# Antibody edits against a Gordonia cupin

The target is the Cupin 2 conserved barrel domain protein from Gordonia.

Target sequence: MDSTSLPALVDELLSTAHSARSGRAAHTLHGNSHNKLRQTVIALTAGSVLAEHQGPGEATLHVLRGHVTLTAGDQSAVGIDGDVLSVPLERHELSAQHDSAVLLTVVKDGW

Starting Fv, numbered sequentially along each chain: VH: EVQLVQSGAEVKKPGASVKVSCKASGYTFTDYPMHWVRQAPGQGLEWIGGINTKRGKPKYRQKFQGRVTMTADTSTSTVYMELSSLRSEDTAVYYCARRDNYLTEFAYHDALAVWGQGTLVTVSS VL: DVQVTQSPSSLSASVGDRVTITCRSSQSIEYLNPDSDFSWYLHKPGKAPQLLIYEVSYLLSGVPDRFSGSGSGTDFTLTISSLQPEDFATYYCMQDIRNRYTFGQGTKVEIK

Folding the sequences together gives this model.
Amino acid sequence: MDSTSLPALVDELLSTAHSARSGRAAHTLHGNSHNKLRQTVIALTAGSVLAEHQGPGEATLHVLRGHVTLTAGDQSAVGIDGDVLSVPLERHELSAQHDSAVLLTVVKDGW
Amino acid sequence: EVQLVQSGAEVKKPGASVKVSCKASGYTFTDYPMHWVRQAPGQGLEWIGGINTKRGKPKYRQKFQGRVTMTADTSTSTVYMELSSLRSEDTAVYYCARRDNYLTEFAYHDALAVWGQGTLVTVSS
Amino acid sequence: DVQVTQSPSSLSASVGDRVTITCRSSQSIEYLNPDSDFSWYLHKPGKAPQLLIYEVSYLLSGVPDRFSGSGSGTDFTLTISSLQPEDFATYYCMQDIRNRYTFGQGTKVEIK
């Protein structure tokens, strides 16, 4: 069994995100093509946006650090440190008002 | 660095069996499922089945159920596909392919991105 | 059983042409179904198939941007905006539904 320090990982990913042209960096904590459960930490620099192209299905976002806004159509929800956001069924986007990190949890059929 | 290397060409008579191997290197074998796809002469690609390399659990296309057996040997990082009761229409190039996963935005995608070189199996009288 | 019908079965084209290949599936891909996926492959004789596009429209790293994919529901399209000499090959779509794969019949793109 393994453990990962999320605070340390977030520090590392935010540093990487600041060096990246996209303003983001990610690291998958759990799950590969075999697994149903997939978990990824995504870091976003202030002002960065993730605009969804394909829906994740059943998913949640746990805000590890910062300030994000999840927008779907004309509705939105703000998340700060420690908040959990339910990912909507509609097309959506996630924007960061401050340097932020979220834990994305997704359920998908595995092999 | 990631490679899938398959066993050599086989010539078989109708009614026989063939066992094709696919040896993986350059990655953690048990992290990715392995699939088998074939192409008969003048035909398109046809999925045969796949195997969970960690649990050793296969899933087969219905057409092949009862004639195909897939196994995984984690000690050698090798997947095997055995096809029995061969017929002339089983003449084909057989490929192994690794199922890779990708994250884009909020969605995970899986696709057959890494392929073996192919193994020609010829079934003739 | 999922059926994937690809058209045309073959076409002749010249370097620089715009080429469009279509696939129609008997079972819809839906935005909210994470167990459905649609991809495109290139296959040349004597070589292994090569993944070009996954999840309808995402180009695999290293694939030239003259390739594009689109579609939704049951209808999907691969477009090559300006055909190059290396693009003469057979193209296959593939649908993944609940971890079962179905290839289209293929489209052979030949030099005119």
């Amino acid at each position: 069994m393994d453990s990962t320090s999320l605070p340390a990982l977030v520090d590392e990913l935010l540093s990487t995100a600041h060096s990246a042209r996209s303003g983001r960096a990610a690291h998958t904590l759990h799950g590969n093509s075999h697994n149903k459960l997939r978990q990824t930490v995504i870091a976003l620099t202030a002002g960065s946006v993730l605009a969804e192209h394909q829906g994740p299905g059943e998913a949640t976002l746990h805000v590890l650090r910062g300030h994000v806004t999840l927008t779907a159509g004309d509705q939105s929800a703000v998340g700060i440190d420690g908040d959990v956001l339910s990912v909507p069924l509609e097309r959506h986007e996630l924007s960061a008002q401050h340097d932020s990190a979220v834990l994305l949890t997704v359920v998908k059929d595995g092999w | 660095e990631v490679q899938l290397v398959q066993s050599g060409a086989e010539v078989k008579k109708p009614g026989a069996s063939v066992k094709v191997s696919c040896k993986a290197s350059g990655y953690t074998f048990t992290d990715y499922p392995m699939h088998w796809v074939r192409q008969a002469p003048g035909q398109g690609l046809e999925w045969i089945g796949g195997i969970n390399t960690k649990r050793g659990k296969p899933k087969y296309r219905q057409k092949f159920q009862g004639r195909v057996t897939m196994t995984a040997d984690t000690s050698t990082s090798t997947v095997y596909m055995e096809l029995s009761s061969l017929r002339s229409e089983d003449t084909a190039v057989y490929y192994c392919a690794r199922r890779d996963n990708y994250l884009t935005e909020f969605a995970y995608h899986d696709a057959l991105a890494v392929w073996g070189q192919g193994t020609l199996v010829t079934v003739s009288s | 059983d999922v059926q994937v019908t690809q058209s045309p079965s073959s076409l002749s084209a010249s370097v620089g042409d715009r080429v469009t290949i279509t696939c129609r599936s008997s079972q819809s891909i839906e935005y909210l179904n994470p167990d459905s996926d649609f991809s495109w492959y290139l296959h040349k004789p004597g070589k292994a198939p090569q993944l070009l596009i996954y999840e309808v429209s995402y180009l695999l790293s290293g694939v030239p941007d003259r390739f594009s994919g689109s579609g939704s529901g049951t209808d999907f399209t691969l477009t090559i905006s300006s055909l190059q000499p290396e693009d003469f090959a057979t193209y296959y779509c593939m649908q993944d539904i609940r971890n079962r794969y179905t290839f289209g019949q293929g489209t052979k793109v030949e030099i005119k």

Every structure and binding outcome here is computed, and none is measured.

## 1. H:T53P and H:R99T

The backbone of H:T53 hydrogen-bonds to H34 (H: and L: mark the heavy and light chains; unprefixed residues are the target's). H:R99 hydrogen-bonds with S33 and rests against W111.

Predicted affinity is lower. No reliable pose emerges, so neither edit can be blamed individually. The starting design remains the parent.

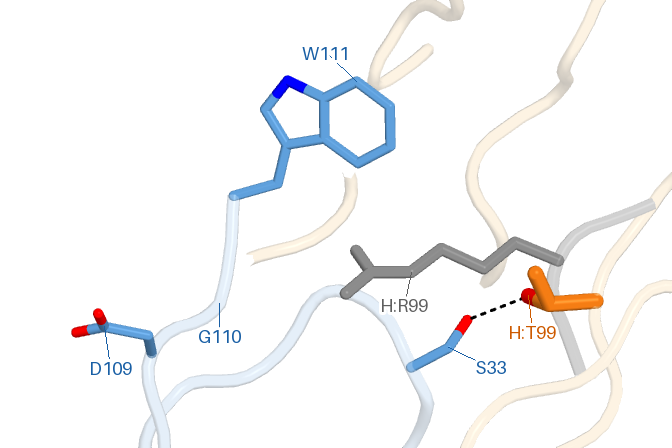
H:R99T near S33 and W111, with the old side chain gray, the new one orange and target residues blue. Here and below, any dashes link polar atoms that lie close in one sampled model; the text goes by what most predictions agree on, which may be fewer bonds.

## 2. H:R99T and H:Y108D

H:R99 contacts S33 and W111. H:Y108 lies against R38, V106 and K108, hydrogen-bonding to T40 and, through its backbone, to K108.

The mutant has lower predicted affinity. Its placement is uncertain, but shortening both side chains plausibly removes useful packing.

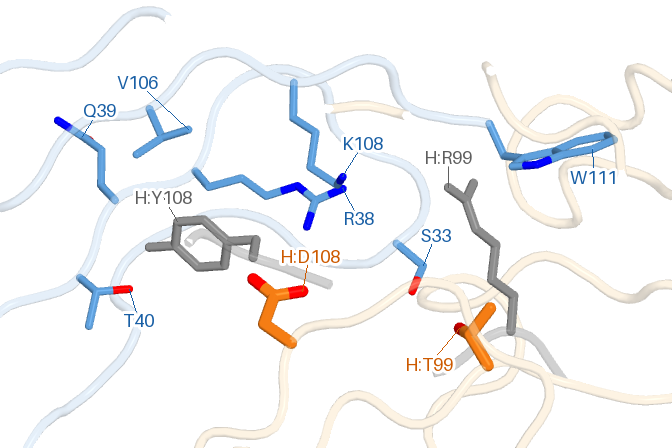
H:Y108D and H:R99T, overlaid on the parent's pose, near S33, R38, T40 and W111.

## 3. H:A107S and H:Y108T

H:A107 grazes Q54 and P56, while H:Y108 spans R38, T40, V106 and K108.

Predicted affinity is about the same, and the parent stays. H:T108 touches T28, hydrogen-bonds to R38 and keeps the backbone bond to K108, perhaps compensating for the lost ring. H:S107 only brushes T40 and V106.

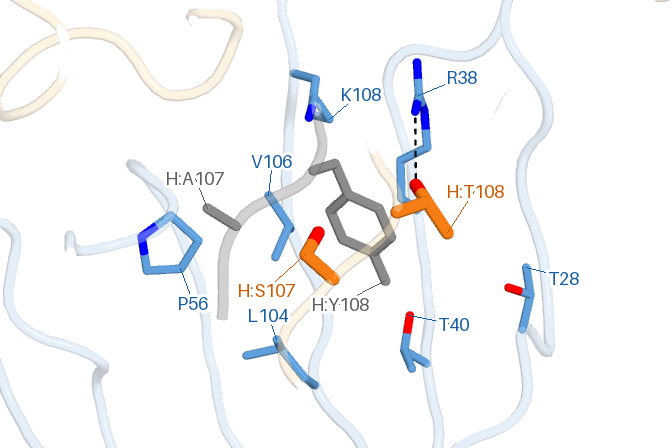
H:Y108T and H:A107S with T28, R38, T40 and K108.

## 4. H:Y32H, H:Y108E and L:Y58W

H:Y32 skims S33 and H34, H:Y108 covers the strand residues R38 and V106, and L:Y58 leans on H53.

These edits lower predicted affinity. Without a dependable pose, contacts cannot explain the loss.

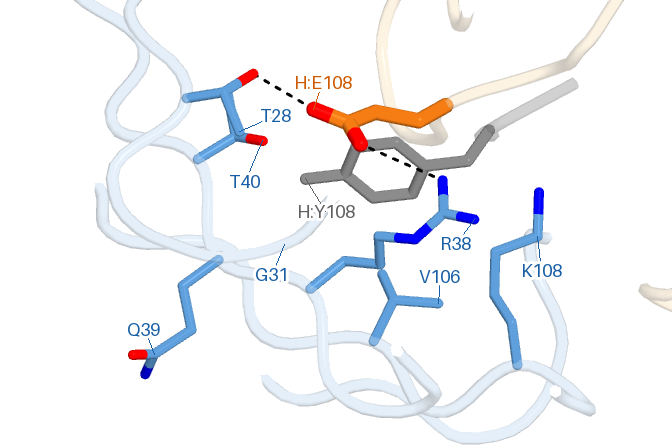
H:Y108E near R38, T40, V106 and K108.

## 5. H:L103P and L:N99H

H:L103 sits against T40. L:N99 touches W111 and hydrogen-bonds to the G110 backbone.

Predicted affinity comes out lower, with the binding geometry unresolved. Proline may distort CDR-H3, although its effect is not isolated.

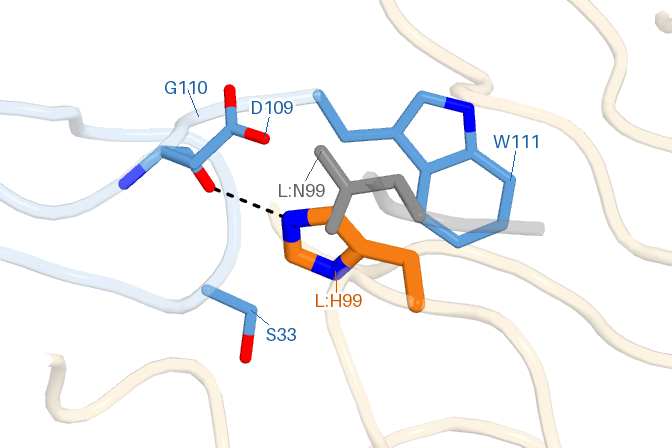
L:N99H beside D109, G110 and W111.

## 6. H:N101E and H:E105W

In CDR-H3, H:N101 touches N32 and hydrogen-bonds to S33, while H:E105 forms a salt bridge with R24.

Predicted affinity is higher, and this mutant becomes the parent. H:E101 forms a salt bridge with R38, and H:W105 lies against R24 and L50. The new charge pair and nonpolar packing may together outweigh the lost R24 bridge and hydrogen bonds around S33.

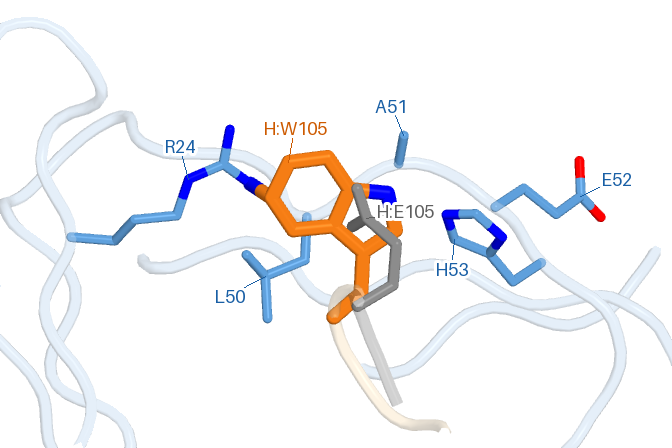
H:E105W with R24, L50 and A51.

## 7. H:F106L, H:Y108T and L:E30D

H:F106 occupies a largely nonpolar pocket of L50, P56, L61, L70, H92 and L94. H:Y108 contacts R38, T40, V106 and K108, and L:E30 grazes Q54.

The combination has lower predicted affinity. H:L106 meets only H92 and L104, H:T108 hydrogen-bonds to R38 instead of T40, and L:D30 stays peripheral. Removing both aromatic rings at once may sacrifice too much packing.

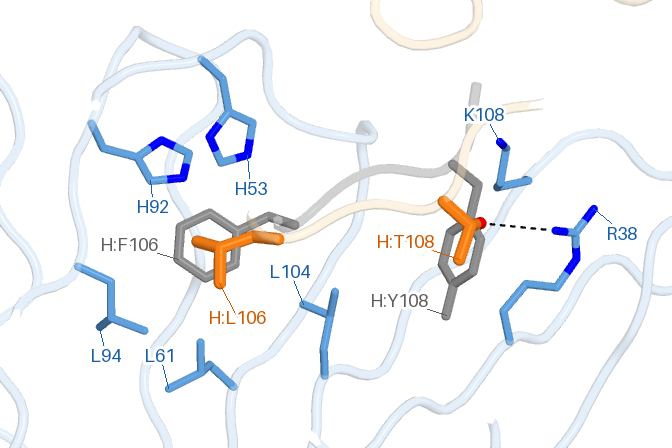
H:F106L and H:Y108T with R38, H92, L104 and K108.

## 8. H:G50L, H:E101I and H:Y108R

H:G50 just reaches W111, H:E101 pairs with R38, and H:Y108 lies over R38 and V106.

Predicted affinity is far lower, and no trustworthy pose results. Possible causes are the lost salt bridge, a positive charge near R38 and K108, and crowding at W111.

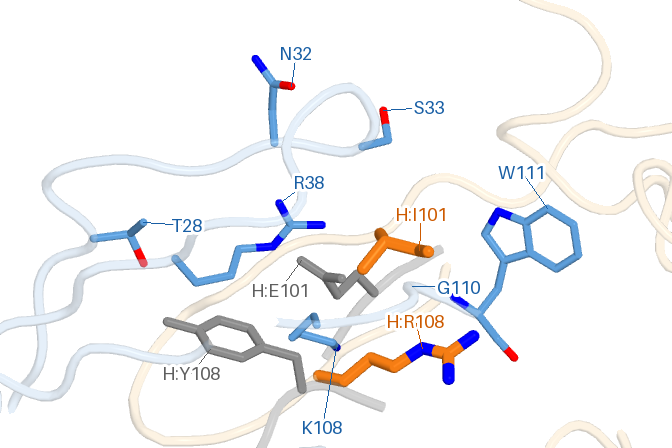
H:Y108R and H:E101I near S33, R38 and K108.

## 9. H:E101M and H:W105G

H:E101 supplies the salt bridge to R38, and H:W105 covers R24 and L50.

Predicted affinity is essentially unchanged, so the parent stays. H:M101 rests against N32 and R38, while H:G105 makes little contact. Backbone hydrogen bonds appear from H:D31 to N32, H:K57 to W111 and H:R99 to S33, possibly offsetting the losses.

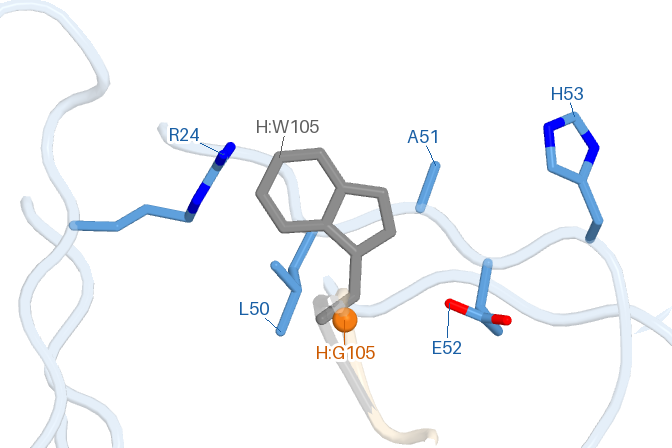
H:W105G near R24, L50 and E52.

## 10. H:F106L and L:N99H

H:F106 fills the pocket around L61 and H92. L:N99 hydrogen-bonds to W111 and the G110 backbone.

The mutant roughly matches the parent in predicted affinity and is not kept. H:L106 contacts H53, L61, H92 and L104, with a backbone hydrogen bond to H53. L:H99 lies along D109, G110 and W111 without asparagine's hydrogen bonds. Gains and losses may cancel.

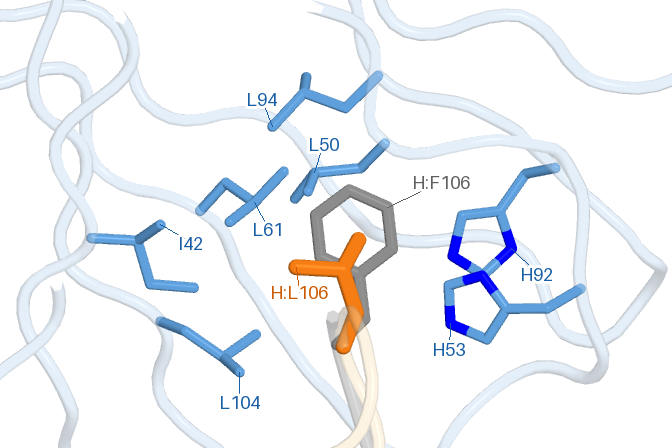
H:F106L among H53, L61, H92 and L104.

## 11. H:P33I

In CDR-H1, H:P33 nestles against S33, H34 and W111.

This edit lowers predicted affinity. Isoleucine touches the same residues, but W111 loses its packing with H:W47 and H:R99 and its hydrogen bond with L:N99. Compact proline probably lets W111 settle better among these neighbors.

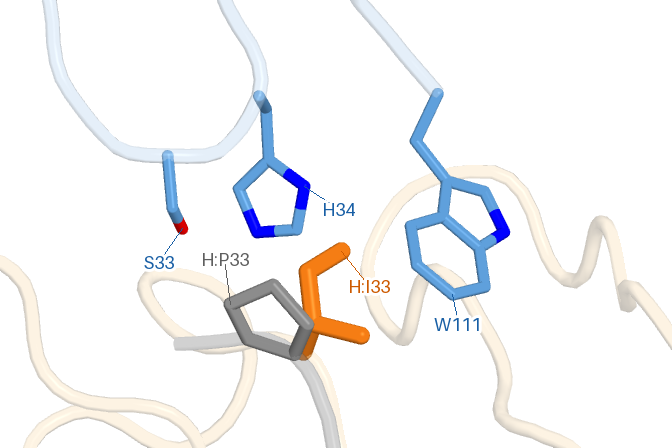
H:P33I with S33, H34 and W111.

## 12. H:W105G, H:A107S and L:N99H

H:W105 contacts R24 and L50, H:A107 touches P56, and L:N99 hydrogen-bonds to W111 and the G110 backbone.

Together the edits give higher predicted affinity, and all carry forward. H:S107 keeps the P56 contact and hydrogen-bonds to E52, while L:H99 lines D109 through W111. H:G105 hardly meets the target, but H:L103 and H:F106 now reach I42, and H:Y108 reaches L104. A more flexible CDR-H3 may fit closer to the strands, though no single edit can be credited.

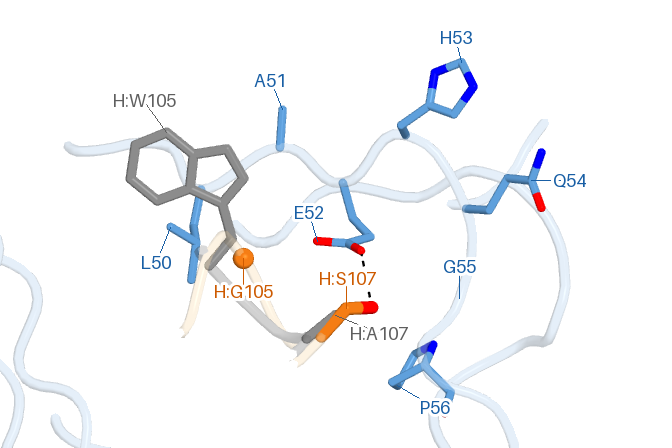
H:W105G and H:A107S with L50, E52 and P56.

## 13. H:Y32F, H:D110L and L:P34M

In the new parent, H:Y32 brushes H34, H:D110 grazes K108, and L:P34 rests on P56.

Predicted affinity is lower. H:F32 remains marginal, H:L110 has no persistent target contact, and L:M34 only skims D109. Losing proline's packing, or the negative charge near K108, could account for this.

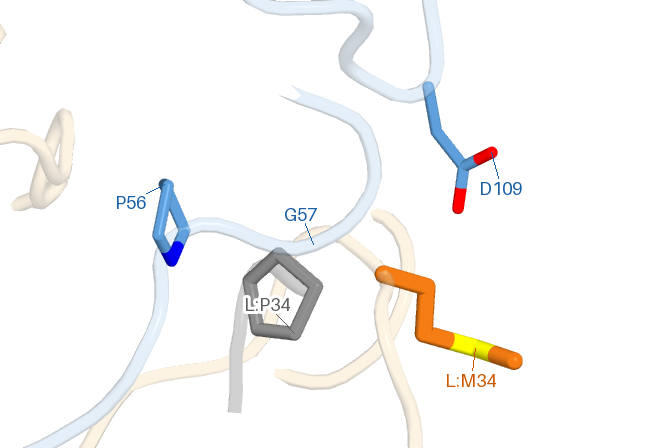
L:P34M near P56, G57 and D109.

## 14. H:E101M

The carboxylate of H:E101 pairs with R38.

With methionine, predicted affinity is lower. H:M101 touches N32 and R38, and backbone bonds to N32 and S33 return, but the charge pair is apparently worth more here. In mutant 9, the accompanying H:W105G or the different parent may mask this cost.

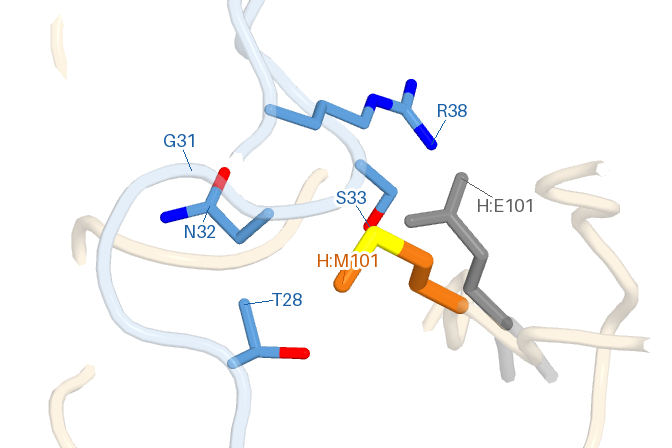
H:E101M with N32, S33 and R38.

## 15. H:E101M, H:Y108I and L:P34G

H:E101 pairs with R38, and L:P34 touches P56. H:Y108 lies across R38, L104 and V106 and hydrogen-bonds to T40 and K108.

The mutant's predicted affinity is far lower, and it cannot be placed reliably. Losing the tyrosine ring and loosening CDR-L1 probably compound the cost of removing the salt bridge.

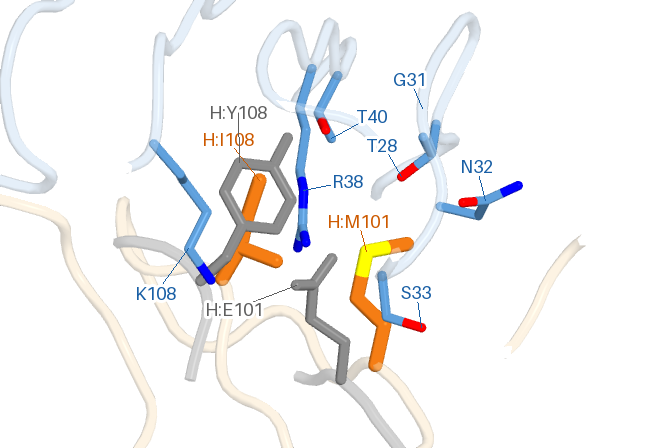
H:Y108I and H:E101M near N32, R38, T40 and K108.

## 16. H:N52S and H:G105V

H:N52 contacts H34 and W111, hydrogen-bonding to the latter's backbone. H:G105 lightly touches I42 and L50 through E52.

Lower predicted affinity follows. H:S52 still touches W111 but hydrogen-bonds to H34 instead. H:V105 presses against L50 and E52, while H:F106 loses I42 and L50. Valine may displace its neighbor, or the lost W111 bond may matter more.

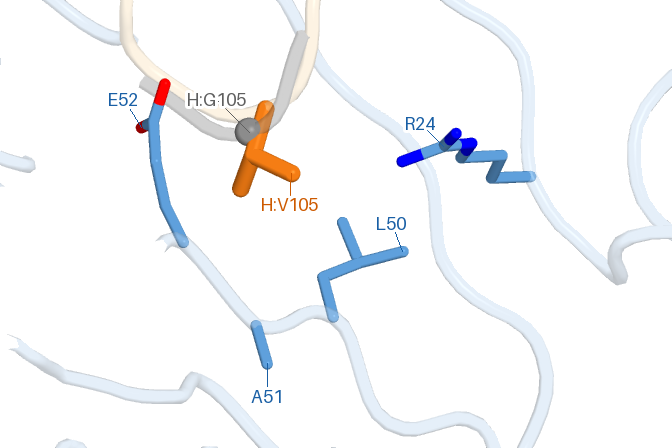
H:G105V with L50, A51 and E52.

## 17. H:F106L

H:F106 contacts I42, L50, P56, L61, H92, L94 and L104, and its backbone hydrogen-bonds to E52.

Predicted affinity is higher, and the edit is kept. H:L106 sits among L50, H53, L61, V87 and L104. Its backbone bond shifts to H53, and H:S107 lets go of E52. Leucine may fit better in this version of the loop, since mutants 7 and 10, with another parent and additional edits, show no gain.

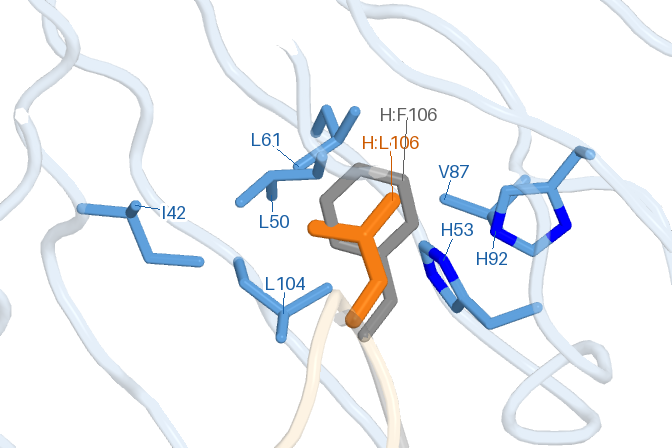
H:F106L among L50, H53, L61, V87 and L104.

## The final design and what the target favors

Mutant 17 is the best design, with far higher predicted affinity than the start. It carries H:N101E, H:E105G, H:F106L, H:A107S and L:N99H.

Final Fv: VH: EVQLVQSGAEVKKPGASVKVSCKASGYTFTDYPMHWVRQAPGQGLEWIGGINTKRGKPKYRQKFQGRVTMTADTSTSTVYMELSSLRSEDTAVYYCARRDEYLTGLSYHDALAVWGQGTLVTVSS VL: DVQVTQSPSSLSASVGDRVTITCRSSQSIEYLNPDSDFSWYLHKPGKAPQLLIYEVSYLLSGVPDRFSGSGSGTDFTLTISSLQPEDFATYYCMQDIRHRYTFGQGTKVEIK

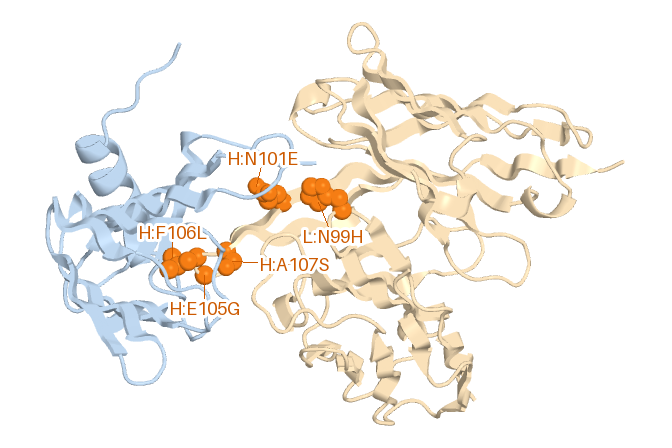
The final complex, with the target pale blue, the binder pale orange and side chains that differ from the start as orange spheres.

The predictions favor a CDR-H3 that combines charge pairing with nonpolar packing. Single edits support an acidic H:E101 facing R38 and, in the final loop, an aliphatic H:L106 in the pocket around L61 and L104. H:Y108 contributes an aromatic surface and a hydrogen bond to T40, although threonine is tolerated there in one setting. Flexible H:G105, small polar H:S107 and the L:H99 ring along D109 through W111 are favored as a group.

The other modelled anchor is W111, enclosed by H:P33, H:H35, H:W47, H:N52, H:K59, H:R99 and L:H99. Here compact H:P33 is preferred to isoleucine.

The predictions argue against removing the charge of H:E101. They also disfavor mutants that put a charge in place of H:Y108, shorten H:R99, replace L:P34, or introduce proline at H:T53 or H:L103, though those edits are seen only in combinations.